# Nanobody substitutions against Neptunomonas tRNA 2-thiouridine synthesizing protein B

The binder covers a surface of tRNA 2-thiouridine synthesizing protein B from Neptunomonas that comprises two strands, their adjoining loops and one face of a helix. The binder is a 126-residue nanobody (VHH).

Target sequence: MTTLHTINKPPSNAALWHSCIAALLPGDTLLIIENGVYAATHTIIAQQLSTLEEIDISFLSADLQARGLILADNNKISAVDDQQFVELACQHSKTVSWF

Starting binder: EVQLVESGGGLVQPGGSLRLSCAASGRTIITYVLAWYRQAPGKGRELVAGINYNGRTDYADSVKGRFTISRDNAKNTLYLQMNSLRPEDTAVYYCVAYKARDPNDLNLEEELFDYWGQGTLVTVSS

Predicted structure:
Amino acid sequence: MTTLHTINKPPSNAALWHSCIAALLPGDTLLIIENGVYAATHTIIAQQLSTLEEIDISFLSADLQARGLILADNNKISAVDDQQFVELACQHSKTVSWF
Amino acid sequence: EVQLVESGGGLVQPGGSLRLSCAASGRTIITYVLAWYRQAPGKGRELVAGINYNGRTDYADSVKGRFTISRDNAKNTLYLQMNSLRPEDTAVYYCVAYKARDPNDLNLEEELFDYWGQGTLVTVSS
């Protein structure tokens, strides 16, 4: 049983990001949406995310494009579209939204 | 980590069909580029087919029109439908995967694939 986590606030909301990362379990997915995608330009958070093992980390492509953001070269993170967001939600037993 | 287990190999006559399956476990493969590589006895490994997570595919010329790669993200599984099999298709078939950054990536170079299954033998013989 695994969880899809979404987070929609930028890393400047340090308490929310800390709580979210601490809740991740092996096999979970973290999907970063809306203003959360500013994590792509936040060096410390991006590095922290890259060290997570057995967590699938993805950014919603539409939210990156709307903000002109490009993902760092990192084989631990991916961009996903709306169809893949639906597939992730269906694959996991539950969804937890961090807002 | 991602674990890949192939199945569906066996002995088949020329002109026959087989369907290979590759079950992935450990984590979701939705954001992965998946492919089949094969290795005939005494030969190097060669690409058969690949699929990215947007569903875009590419095939080796030798299998175009006969083989179809597909994925079922709900089952975390990759497939290879092999039709009109020939003796030269005899090989060990490997399921391979790497995590892509971009849903449009479809780079199938052998060195990119971080995860390899143990392989399943396909023998095409009369």
């Amino acid at each position: 049983m695994t969880t899809l986590h979404t987070i929609n606030k930028p890393p400047s909301n340090a308490a929310l990001w800390h709580s979210c990362i601490a809740a991740l379990l092996p096999g979970d997915t973290l999907l970063i949406i809306e203003n959360g995608v500013y994590a792509a330009t936040h060096t410390i958070i991006a590095q922290q995310l890259s060290t997570l093992e057995e967590i699938d980390i993805s950014f919603l492509s539409a939210d990156l494009q709307a903000r002109g953001l490009i993902l760092a070269d990192n084989n631990k993170i991916s961009a996903v579209d709306d169809q893949q967001f639906v597939e992730l939600a269906c694959q996991h037993s539950k969804t937890v939204s961090w807002f | 980590e991602v674990q890949l287990v192939e199945s569906g190999g066996g002995l088949v006559q020329p002109g026959g069909s087989l369907r290979l399956s590759c079950a992935a476990s450990g984590r979701t493969i939705i954001t992965y580029v998946l492919a089949w590589y094969r290795q005939a006895p005494g030969k190097g490994r060669e690409l058969v087919a690949g699929i990215n997570y947007n569903g875009r595919t590419d095939y080796a010329d030798s299998v175009k029109g006969r083989f179809t790669i597909s994925r079922d993200n709900a089952k975390n599984t990759l497939y290879l439908q092999m039709n009109s099999l020939r003796p030269e298709d005899t090989a060990v078939y490997y399921c391979v995967a790497y995590k892509a950054r971009d849903p449009n990536d479809l780079n199938l170079e052998e060195e990119l694939f971080d995860y390899w299954g143990q392989g399943t033998l396909v023998t095409v013989s009369s």

Numbering runs sequentially along each chain and follows no antibody scheme. All structures and binding changes here are computational predictions, not experimental observations. Each step makes one substitution in the parent, the best design so far.

## 1. R101W

Binder R101, in CDR3, forms a salt bridge with target D73 and hydrogen-bonds to the backbone of target L71 and A79. Per the model, binding after R101W moves downward, so the parent stays. The variant has no reliable pose, probably because tryptophan cannot replace the charge pairing with D73.

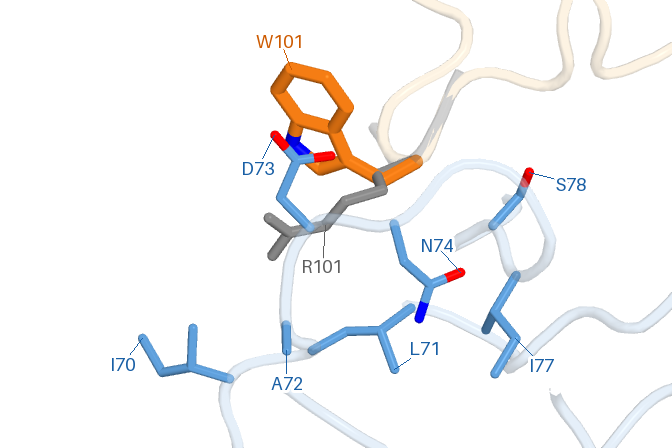
R101W near target L71 and D73, with the old side chain gray, the new one orange and target residues blue. The close-ups each come from a single predicted structure, whose polar contacts are dashed; the discussion ignores those that don't recur across predictions.

## 2. T28D

Binder T28, in CDR1, rests against target D56 and hydrogen-bonds to Q91. The binder is changed by T28D, and the predicted result is impaired binding. Threonine stays. The variant's placement is uncertain, but repulsion between the new carboxylate and D56 is a plausible cause.

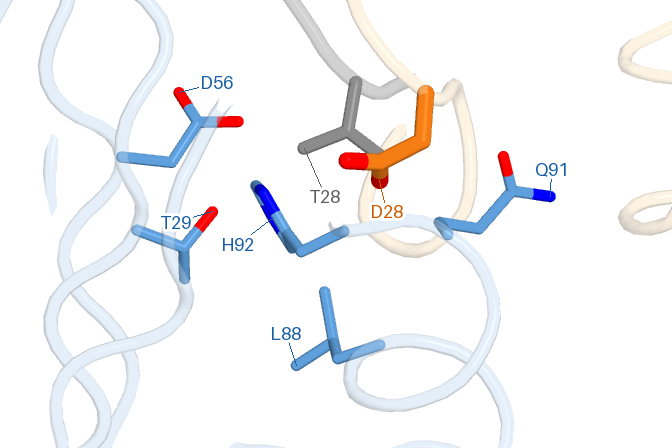
T28D with target D56, Q91 and H92.

## 3. N54Y

Binder N54, in CDR2, hydrogen-bonds to Q84 on the target helix. When N54Y is introduced, predicted binding improves greatly, and the variant becomes the parent.

Y54 hydrogen-bonds to D81 in the preceding target loop. Binder Y53 gains packing against target Q83 and a hydrogen bond to E87, while the backbone of binder I30 bonds to Q84. Binder Y53 and P103 lose their contacts with target A79. The longer side chain seems to reach a new partner and settle its neighbours against the helix.

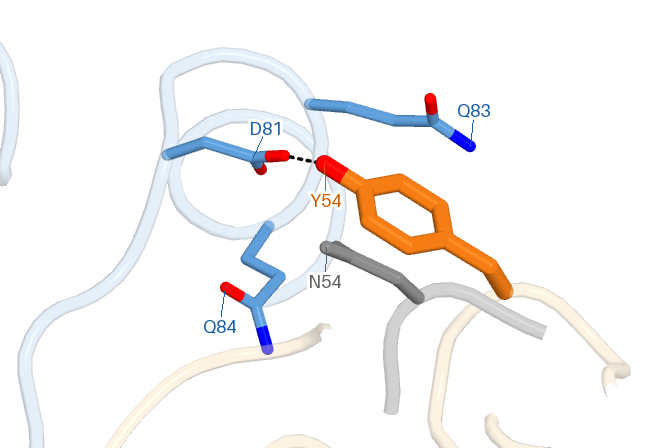
N54Y with target D81, Q83 and Q84.

## 4. K99E

Binder K99, in CDR3, forms a salt bridge with target D56, lies against K76 and I77, and hydrogen-bonds to S78. Computed affinity following K99E turns out far lower, and lysine stays. No dependable pose emerges. Reversing the charge probably turns attraction to D56 into repulsion.

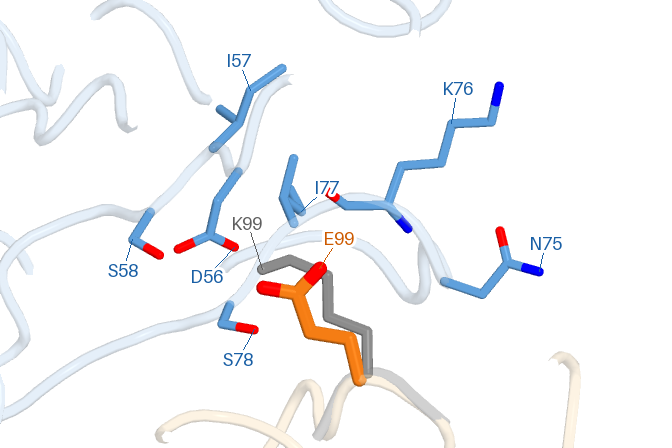
K99E laid onto the parent's pose, with target D56, K76, I77 and S78.

## 5. I30S

Binder I30, in CDR1, nestles among target Q84, E87, L88 and Q91, its backbone bonded to Q84. The I30S variant is predicted to be a much weaker binder than the parent and is dropped. Its position on the target is unresolved. Serine is likely too small and polar to cover L88 and the nonpolar stems of the surrounding side chains.

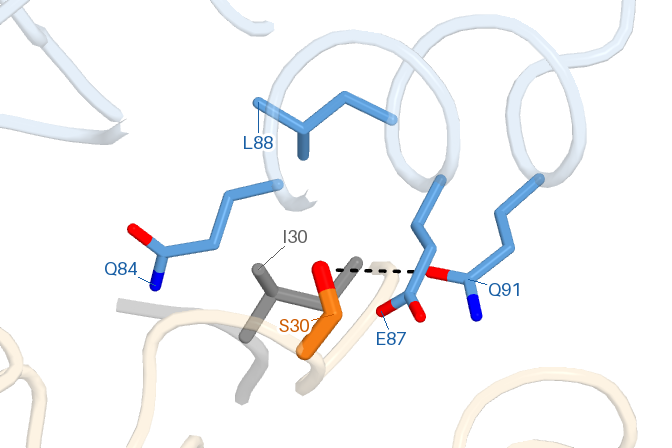
I30S with target Q84, E87, L88 and Q91.

## 6. Y53P

Binder Y53, in CDR2, lies across target Q83, Q84 and E87 and hydrogen-bonds to E87. Once Y53P is made, the binder is expected to grip far more loosely, so tyrosine stays. The model cannot place this variant reliably. Proline removes the aromatic surface and may also distort the loop.

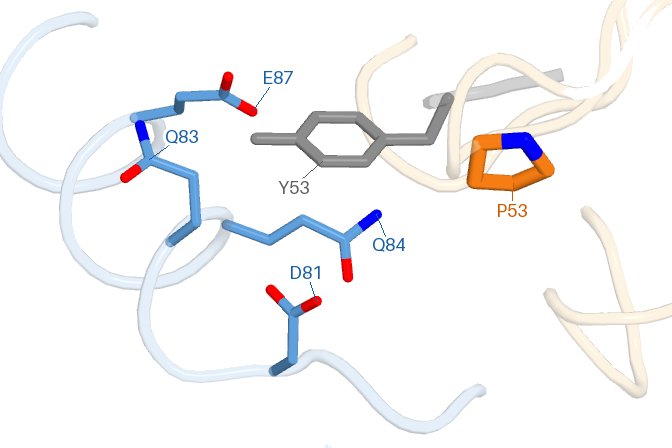
Y53P with target Q83, Q84 and E87.

## 7. K99S

Binder K99 pairs with target D56 and touches K76, I77 and S78. Per the model, binding after K99S moves sharply downward, and the parent stands. No clear pose results. Since serine is neutral, losing lysine's charge and reach appears costly even without added repulsion.

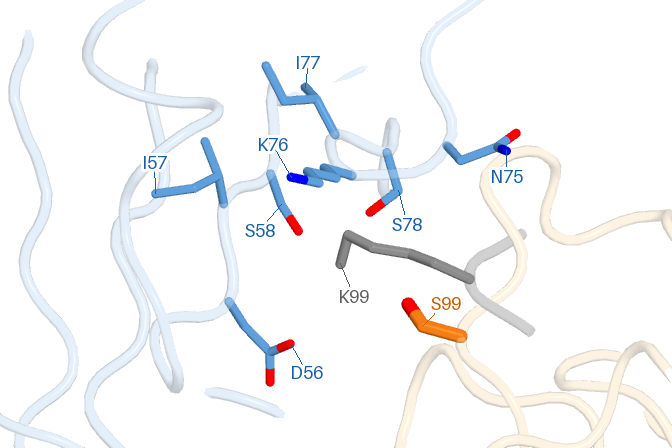
K99S with target D56, K76 and S78.

## 8. Y53F

Binder Y53 both covers the target helix and hydrogen-bonds to E87. The binder is changed by Y53F, and a large impairment of binding is predicted. Tyrosine is kept.

F53 still touches target Q83, Q84 and E87, but the E87 hydrogen bond disappears, as does that between binder K99 and target S78. Binder Y54 gains contact with target Q83, and binder R101 bonds to the backbone of target L71 and A72. With the ring's contacts preserved, the missing hydroxyl is the likeliest cause.

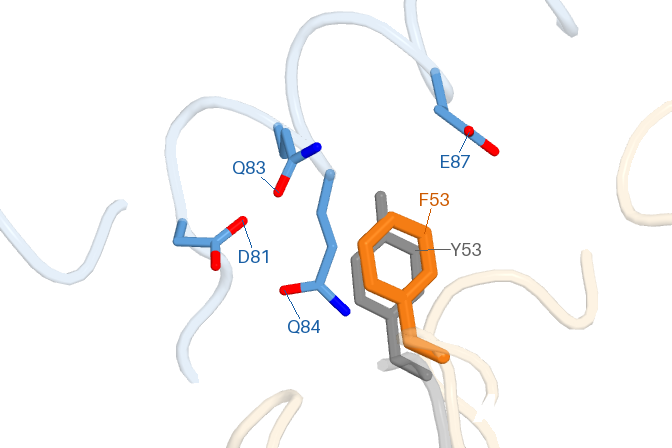
Y53F with target Q83, Q84 and E87.

## 9. Y54V

Binder Y54 hydrogen-bonds to target D81. When Y54V is introduced, modelled binding weakens, and the parent is retained. V54 makes no lasting contact. Binder Y53 returns to its bond with target A79, while binder I30 and T31 lose hydrogen bonds to target Q84 and D56, respectively. Valine, like the original asparagine, seems too short to reach D81.

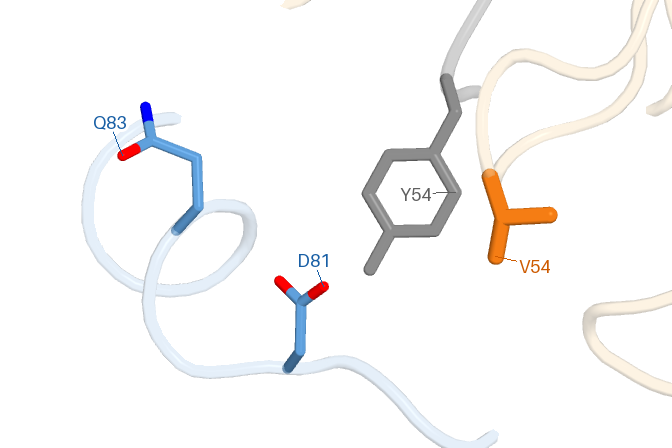
Y54V with target D81 and Q83.

## 10. I30L

Binder I30 fills the space among target Q84, E87, L88 and Q91. Predicted affinity following I30L turns out lower, so isoleucine stays. Leucine touches the same residues, but the backbone hydrogen bond to Q84 is lost. Side-chain shape appears to matter here along with hydrophobicity.

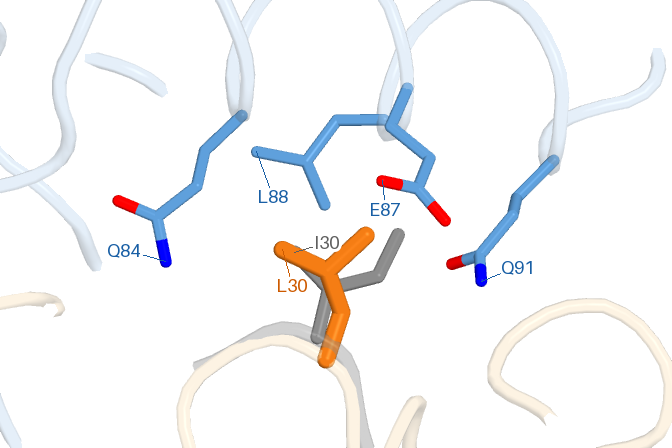
I30L with target Q84, E87, L88 and Q91.

## 11. R101E

Binder R101 pairs with target D73 and shares a backbone hydrogen bond with A79. Set against the parent, R101E is computed to be a far weaker binder and is discarded. It lacks a trustworthy pose. Tryptophan removes the positive charge, whereas glutamate probably also repels D73.

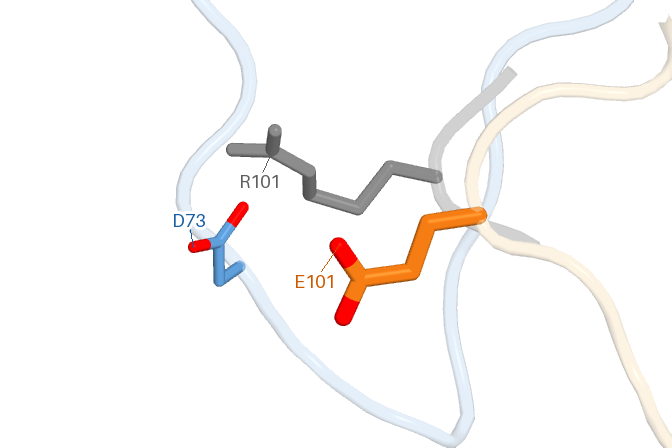
R101E with target D73.

## 12. R27H

Binder R27, in CDR1, leans on target E54 and I55. Once R27H is made, the binder is expected to grip more tightly, and this variant becomes the parent.

H27 touches the same residues. Binder Y54 gains packing against target Q83, and binder R101 bonds to the backbone of target L71. The compact ring may fit better, and arginine has no salt bridge here to lose, but the local contacts do not explain the gain.

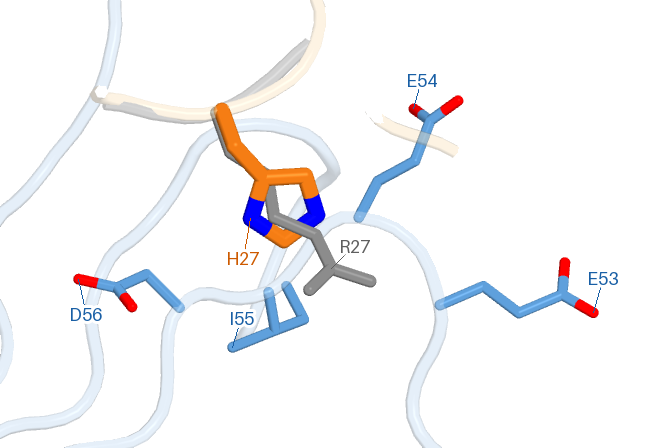
R27H with target E54, I55 and D56.

## 13. K99R

Binder K99 forms its salt bridge with target D56 and rests against K76 and I77. Per the model, binding after K99R moves strongly upward, and the substitution is carried forward.

R99 keeps the salt bridge and adds hydrogen bonds to target S58 and the backbone of I57 and K76. Binder H27 and Y32 now bond to target D56, while binder T28, T31 and N73 lose hydrogen bonds to target Q91, D56 and E87, respectively. Arginine's broad guanidinium group probably suits this site because it supplies charge while donating hydrogen bonds in several directions.

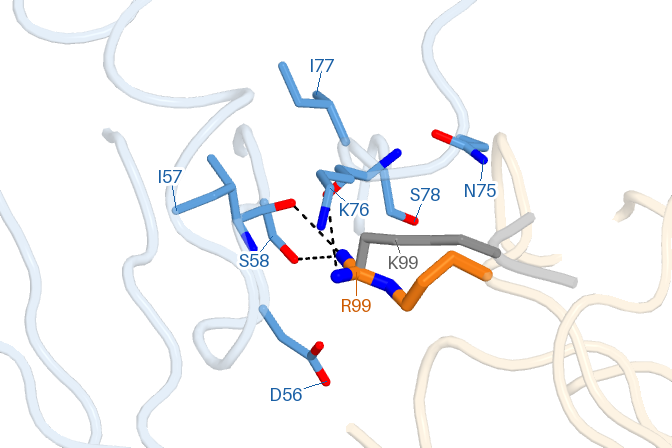
K99R with target D56, I57, S58 and K76.

## 14. I30N

Binder I30 still sits against target Q84, E87, L88 and Q91. The binder is changed by I30N, and what follows in the model is severely impaired binding. Isoleucine stays. No settled pose is found; as with serine, a polar group seems a poor replacement for nonpolar packing.

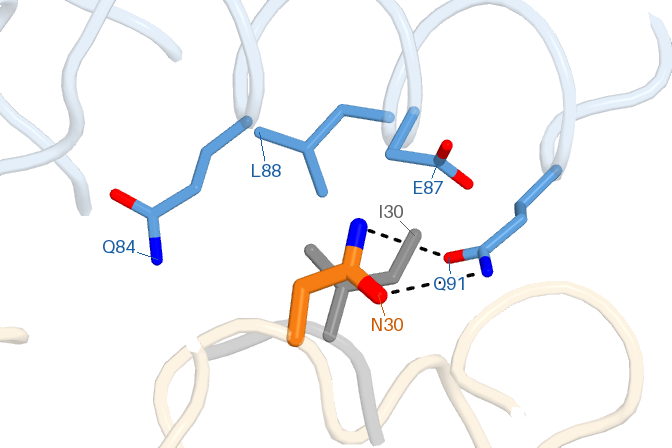
I30N with target Q84, E87, L88 and Q91.

## 15. P103T

Binder P103, in CDR3, touches target Q84. When P103T is introduced, predicted binding weakens greatly, and proline is kept.

T103 retains the contact and adds a hydrogen bond to Q84. Binder T31, R99 and R101 also gain contacts, but binder I30 loses its bond to Q84, and binder Y32 and Y54 lose packing. These exchanges do not readily explain so large a drop. Proline's rigidity may hold CDR3 in shape.

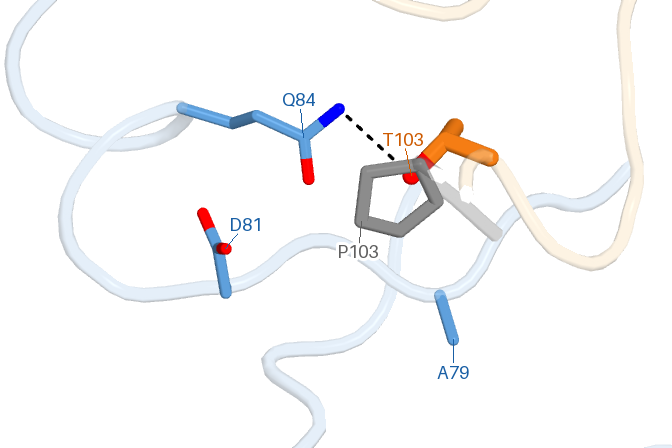
P103T with target A79, D81 and Q84.

## 16. G26A

Binder G26, in CDR1, only grazes target G27. Computed affinity following G26A turns out much lower, so glycine stays.

A26 has the same marginal contact. Binder H27 and Y32 lose their hydrogen bonds to target D56, and H27 leaves I55, while binder T28 gains contacts with target D56, L88 and Q91. Glycine may permit a backbone conformation that alanine disfavors, with effects along the loop.

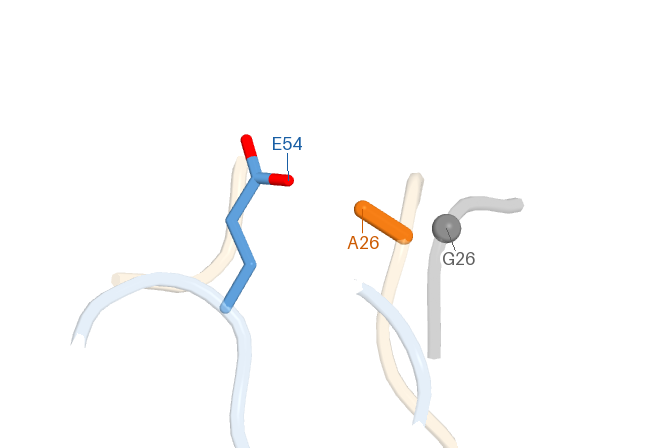
G26A with target E54.

## 17. R99G

Binder R99 links target D56, I57, S58 and K76. The R99G variant is predicted to be a far weaker binder, and the parent stands. The model finds no convincing placement, presumably because glycine has no side chain to supply the salt bridge or the surrounding hydrogen bonds.

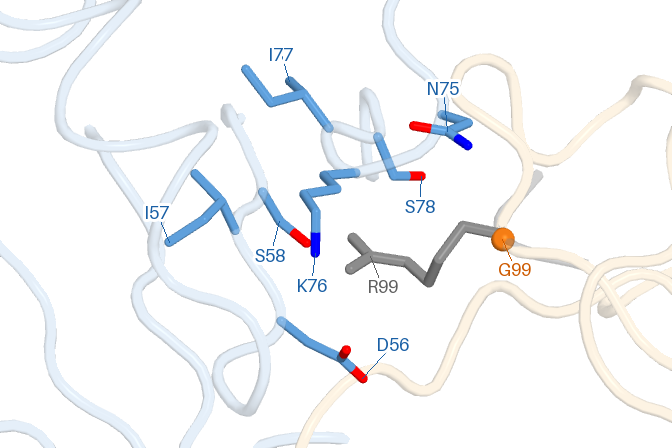
R99G laid onto the parent's pose, with target D56, I57, S58 and K76.

## The final design and what the predictions favor

The best design of the series carries R27H, N54Y and K99R. It is predicted to bind far better than the start, and its interface is modelled with confidence.

Final binder: EVQLVESGGGLVQPGGSLRLSCAASGHTIITYVLAWYRQAPGKGRELVAGINYYGRTDYADSVKGRFTISRDNAKNTLYLQMNSLRPEDTAVYYCVAYRARDPNDLNLEEELFDYWGQGTLVTVSS

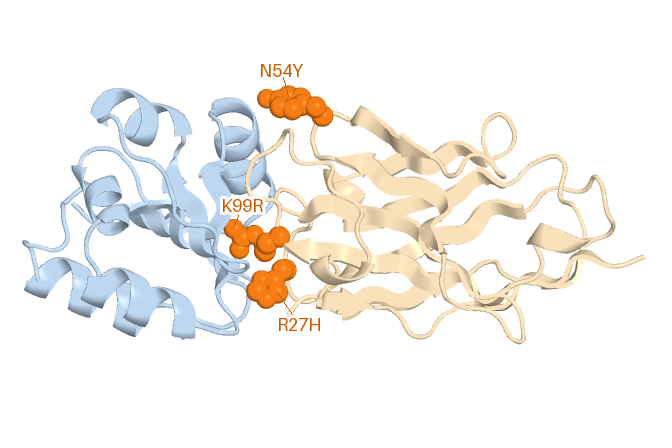
The final complex, with the target pale blue, the binder pale orange and the side chains from R27H, N54Y and K99R as orange spheres.

In CDR3, the predictions favor long, positive side chains facing the target's aspartates: R99 at D56 and R101 at D73. Backbone hydrogen bonds from binder A100 and R101 to target S78 and A79 accompany them.

Along the target helix, they favor isoleucine at binder position 30 against L88 and its neighbours, tyrosine at 53 with its hydroxyl reaching E87, and tyrosine at 54 extending to the adjacent loop at D81. Histidine is preferred over arginine at binder position 27, so a nearby acid does not always call for more positive charge.

The predictions argue against acidic side chains facing target D56 or D73, short residues at binder position 99, polar or differently branched residues at 30, and replacing either CDR2 tyrosine. They also favor keeping binder G26 and P103, which touch little of the target but probably shape the loops that carry the interface.